# Antibody replacements against a BolA family transcriptional regulator

This site on a BolA family transcriptional regulator from Gammaproteobacteria mixes exposed hydrophobic side chains with charged helical residues and a neighbouring strand. An antibody Fv has to cover the nonpolar surface while supplying partners for the polar groups it shields from water. All structures and outcomes here are computed predictions, and experiments might show otherwise.

Target sequence: MLSETVKRRIQEALPDAAITIKGEGCSLEALVISEAFAGKSRIQQHRMVMERVKDLIASGELHALSVTTYTPEDWAGRGRE

Starting Fv: VH: QVQLQESGPGLVKPSETLSLTCTVSGFVVAAGNLHWVRQAPGKGLEWLGVILDPRNTIYNTPFTSRLTISVDTSKNQFSLKLSSVTAADTAVYYCARLPSIDGDHWGQGTLVTVSS VL: EIVLTQSPDFQSVTPKEKVTITCRASQSVSNDLHWYQQKPDQSPKLLIKHASTLQSGIPSRFSGSGSGTDFTLTINSLEAEDAATYYCQQDVSSPITFGQGTKLEIK

Numbering is sequential along each chain and follows no antibody scheme. Antibody residues are marked VH or VL, and the others belong to the target. Each step starts from the best design so far and is compared with it.

Step 1. VL Ser93Asn changes a CDR-L3 serine that only grazes target Ser41. The replacement is expected to enhance affinity and is carried forward. The asparagine makes the same marginal contact, so the contacts do not explain the gain.

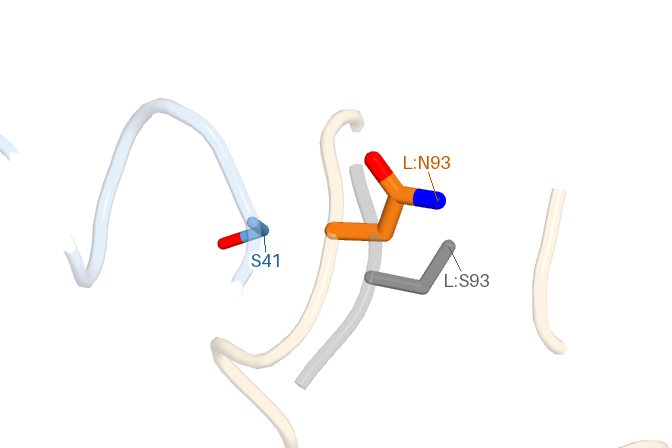
VL Ser93Asn beside target Ser41, with the old side chain gray, the new one orange and target residues blue. Only one of the repeated predictions is pictured each time, with dashes for its possible hydrogen bonds; the text goes by what most predictions agree on, which may be fewer bonds.

Step 2. VL Asp32Glu lengthens a CDR-L1 acid that hydrogen-bonds to target Gln44. Predicted affinity falls, and the aspartate stays. Glutamate keeps the bond and adds packing against Gln44, but ordering its more flexible side chain may cost more than that contact returns.

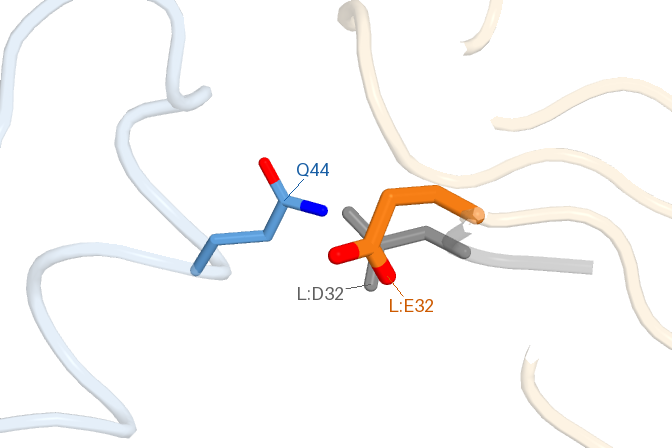
VL Asp32Glu with target Gln44.

Step 3. VH Asp53Phe and VH Ser100Gly are made together. The CDR-H2 aspartate hydrogen-bonds to target His46, Ser66 and the Val67 backbone and lies against Leu65, while the CDR-H3 serine rests on Arg47. The pair is expected to reduce affinity greatly and is dropped. No reliable binding arrangement emerges. Losing the aspartate's bonds is a plausible cause, although this step cannot separate the replacements.

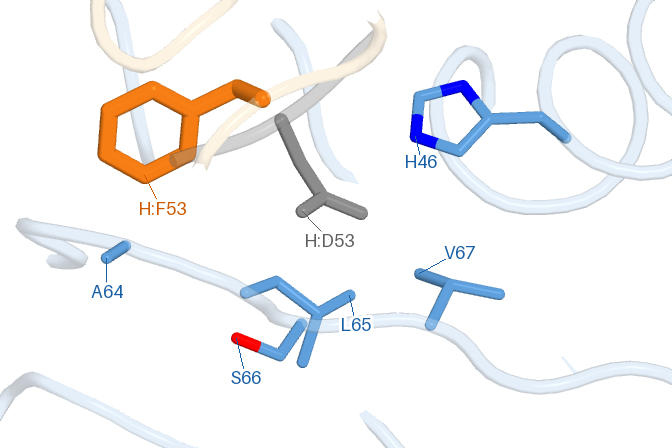
VH Asp53Phe with target His46 and Ala64 through Val67.

Step 4. VH Val28Ala and VH Ala30Leu alter CDR-H1, where the valine brushes target Ile57 and the alanine sits against Ala64. Together they are expected to reduce affinity, so neither is kept. VH Ala28 has no persistent target contact, and VH Leu30 still meets Ala64. Either the lost touch or crowding by the leucine could be responsible.

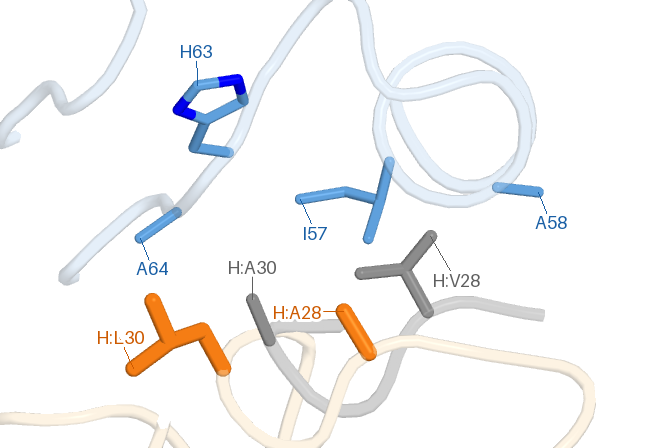
VH Val28Ala and VH Ala30Leu with target Ile57, Ala58, His63 and Ala64.

Step 5. VH Asn56Phe replaces a CDR-H2 amide in light contact with target Arg42 and Val67. A large reduction in affinity is expected, and the asparagine remains. The ring packs against Arg42 and His46, and contacts appear elsewhere, including a salt bridge from VH Arg97 to Glu51. However, VH Asp53 loses its Ser66 bond and Leu65 contact, and VH Arg55 leaves Ser66, suggesting that the ring pushes the loop off the strand.

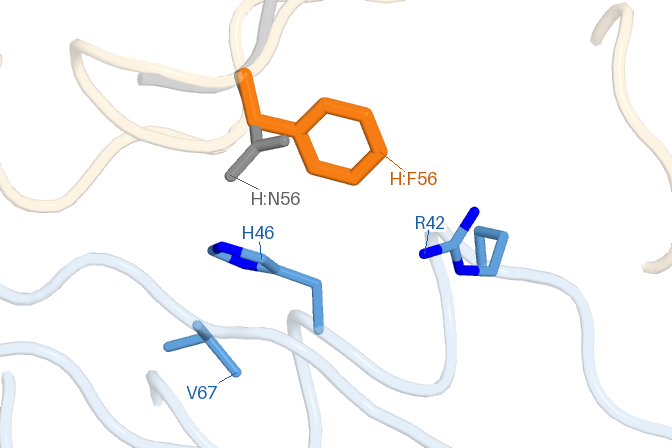
VH Asn56Phe with target Arg42, His46 and Val67.

Step 6. VH Ala31Phe enlarges a CDR-H1 residue that just reaches target Met50 and Ile57. This is expected to reduce affinity and is set aside. Phenylalanine packs more fully against both hydrophobic residues, so the contacts alone do not account for the loss. Fitting the ring may strain the loop.

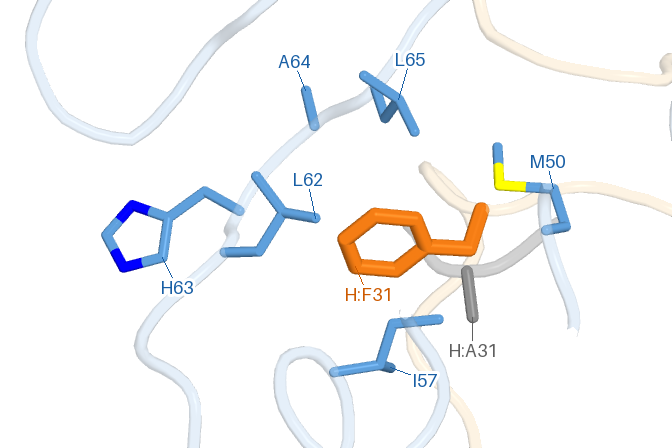
VH Ala31Phe with target Met50, Ile57 and Leu62 through Leu65.

Step 7. VH Arg55Asp reverses the charge of a CDR-H2 residue that forms a salt bridge with target Glu29 and leans on Ser66. Expected affinity is reduced, so the arginine stays. The new aspartate hydrogen-bonds to Ser66, but the salt bridge disappears and VH Asp53 loses its own Ser66 bond, probably a poor exchange.

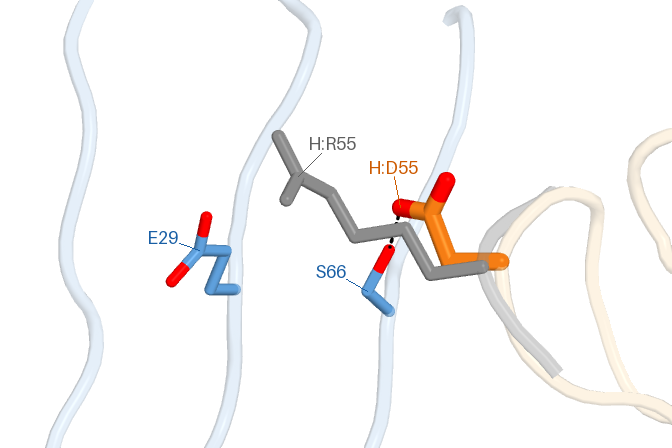
VH Arg55Asp with target Glu29 and Ser66.

Step 8. VH Val28Ser puts a small polar residue in place of the valine that skims target Ile57. Predicted affinity is essentially unchanged, and the best design so far stands. Serine makes no lasting target contact, and VH Leu52 loses its packing with Ile43. The valine appears dispensable, which hints that VH Ala30Leu is the costly replacement in step 4.

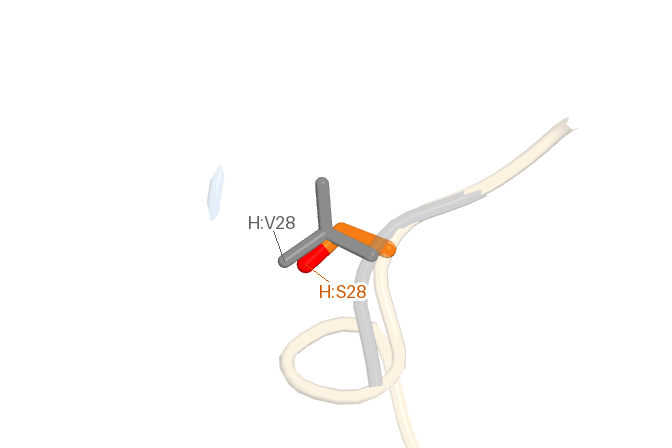
VH Val28Ser, with the old binder laid onto the new pose.

Step 9. VH Asp53Gly removes the side chain from the residue bonded to target His46, Ser66 and the Val67 backbone. It is expected to reduce affinity sharply and is discarded. The complex can no longer be modelled with confidence. Because glycine adds no bulk, the likely cause is loss of the polar network, perhaps along with a looser loop.

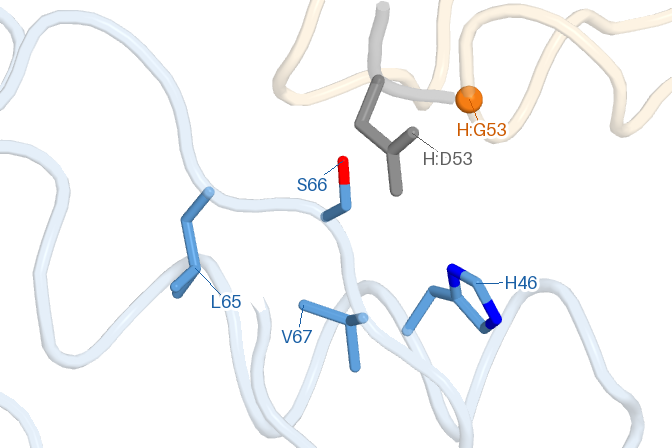
VH Asp53Gly with target His46, Leu65, Ser66 and Val67.

Step 10. VL Ile96Thr changes a CDR-L3 residue that nestles against target Ile43. The prediction is reduced affinity, and isoleucine is retained. Threonine hardly reaches Ile43, which also loses contact with VH Ile58. Poorer hydrophobic cover seems to outweigh new packing by VH Trp47 and added backbone hydrogen bonds elsewhere.

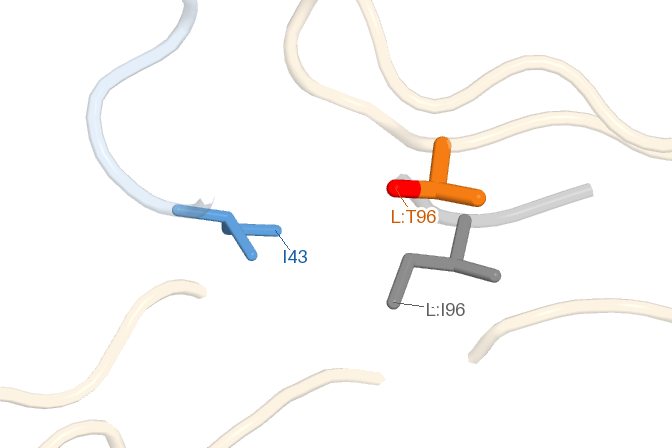
VL Ile96Thr with target Ile43.

Step 11. VH Asp53Tyr puts a phenol in place of the carboxylate linking target His46 with the strand at Ser66 and Val67. Affinity is expected to drop steeply, so the aspartate stays. Again no dependable pose is found. Together with the glycine result, this suggests a need for a short, polar hydrogen-bond acceptor, which tyrosine's distant hydroxyl cannot imitate.

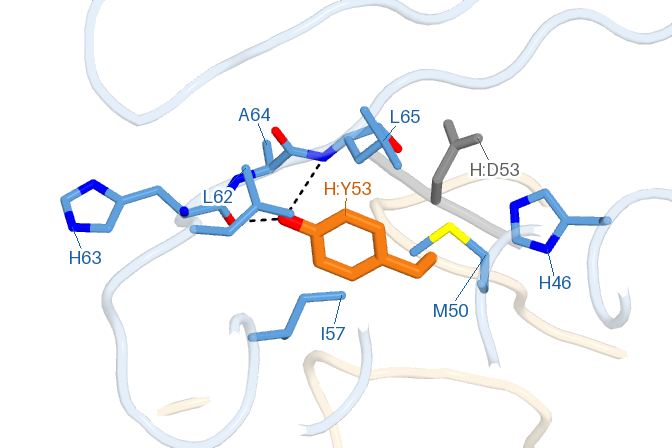
VH Asp53Tyr with target His46, Met50, Ile57 and Leu62 through Leu65.

Step 12. VH Val28Trp is combined with VL Asp91Gly. The valine lightly touches target Ile57, and the CDR-L3 aspartate forms a salt bridge with Arg47. Little change in affinity is expected, and the pair is not adopted. Tryptophan lies against His63, while glycine has only faint contact with Ile43 and Arg47. The new packing may offset the lost bridge, or neither may matter much.

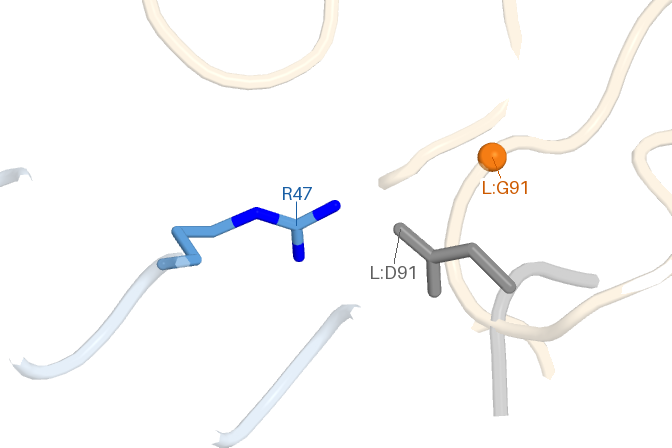
VL Asp91Gly with target Arg47.

Step 13. VH Ile101Glu introduces an acid where a CDR-H3 isoleucine rests on target Glu51. It is expected to enhance affinity greatly and joins the best design so far. Glutamate still contacts Glu51 and forms a salt bridge with Arg52. That pairing probably suits this charged surface well enough to outweigh having both VH Glu101 and VH Asp102 near the like charge of Glu51. Among other shifts, VH Trp47 gains contact with Ile43 and VH Asp53 loses its Ser66 bond.

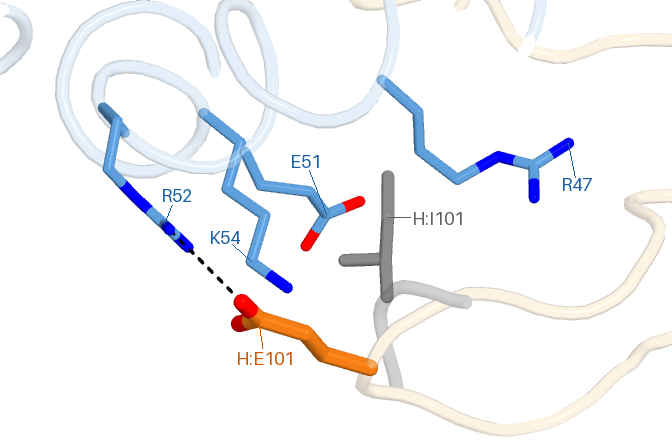
VH Ile101Glu with target Arg47, Glu51, Arg52 and Lys54.

Step 14. VL Val92Ser changes a CDR-L3 residue whose backbone hydrogen-bonds to that of target Ser41. Enhanced affinity is expected, and the serine is kept. It only brushes Lys40, Ser41 and Gln44, but VH Asp53 regains its Ser66 bond, and VL Asp91 now bonds to Gln44 through its backbone instead of its side chain. A small polar residue may let the loop settle better against this polar patch.

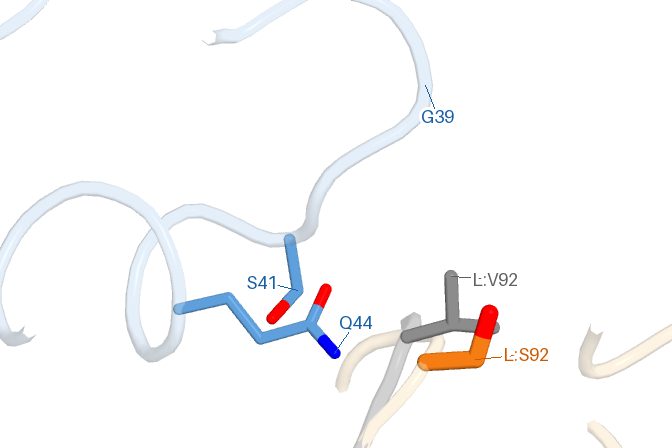
VL Val92Ser with target Gly39, Ser41 and Gln44.

Step 15. VH Asn33Gln and VH Pro99Leu both lie near target Arg47, which the CDR-H1 asparagine grazes and the CDR-H3 proline hydrogen-bonds through its backbone. The pair is expected to enhance affinity, and both go forward. Glutamine bonds to His46 and the Ile43 backbone and packs along Arg47, whereas leucine keeps only slight contact with Arg47. VH Leu52 also gains a backbone bond to His46. Glutamine's longer reach is a plausible explanation, but neither replacement is tested alone.

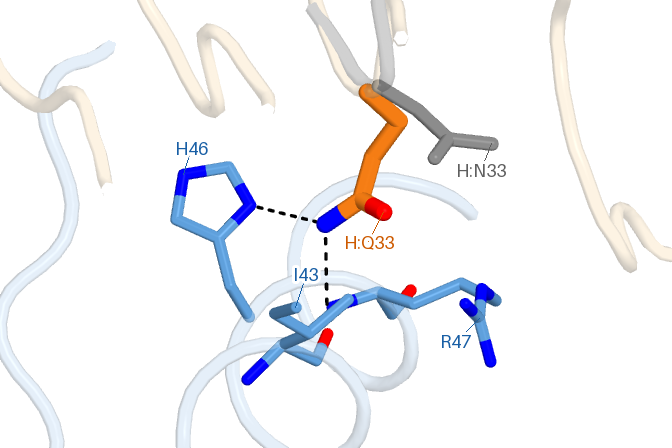
VH Asn33Gln with target Ile43, His46 and Arg47.

Step 16. VH Ile58Lys and VH Leu99Ile change a CDR-H2 isoleucine lying against target Arg42 and the leucine at the edge of Arg47. They are expected to reduce affinity and are not retained. Lysine still contacts Arg42, and VH Ile99 gains packing and a backbone bond with Arg47. Repulsion between the lysine and Arg42 could explain the loss, though the two effects are not separated.

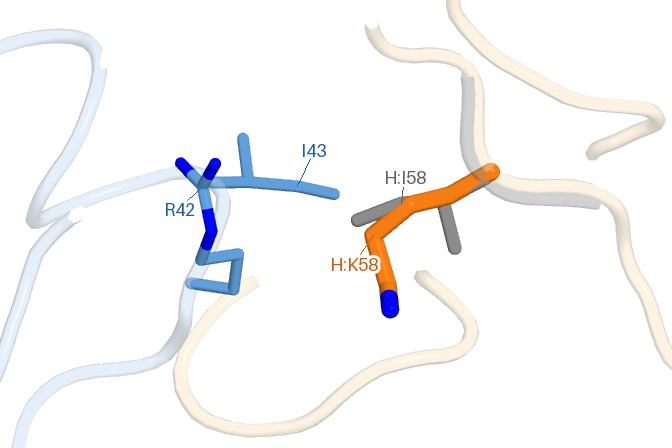
VH Ile58Lys with target Arg42 and Ile43.

The best design overall comes from step 15 and carries VH Asn33Gln, VH Pro99Leu, VH Ile101Glu, VL Val92Ser and VL Ser93Asn. Its predicted affinity is far above that of the start, and its interface is modelled with confidence.

Final Fv: VH: QVQLQESGPGLVKPSETLSLTCTVSGFVVAAGQLHWVRQAPGKGLEWLGVILDPRNTIYNTPFTSRLTISVDTSKNQFSLKLSSVTAADTAVYYCARLLSEDGDHWGQGTLVTVSS VL: EIVLTQSPDFQSVTPKEKVTITCRASQSVSNDLHWYQQKPDQSPKLLIKHASTLQSGIPSRFSGSGSGTDFTLTINSLEAEDAATYYCQQDSNSPITFGQGTKLEIK

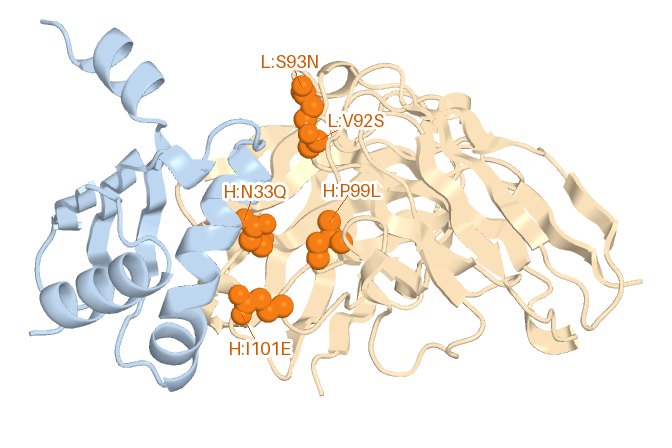
The final complex, with the target pale blue, the binder pale orange and side chains that differ from the start as orange spheres.

Against this target, the predictions favor a closely fitted CDR-H2: aspartate at VH 53 for His46, Ser66 and the Val67 backbone, arginine at VH 55 for Glu29, and a compact amide at VH 56. They also favor hydrophobic cover for Ile43, supplied by VL Ile96 with VH Trp47, VH Val50 and VH Leu52. On the charged helical surface, an acid at VH 101 pairs with Arg52, alongside the bridge from VH Asp102 to Lys54.

Small polar residues are preferred at VL 92 and VL 93, and VH Gln33 with VH Leu99 is favored as a pair, while VH 28 appears tolerant. The predictions argue against glycine or aromatic rings at VH 53, phenylalanine at VH 31 or VH 56, an acid at VH 55, a longer acid at VL 32 and a smaller polar residue at VL 96.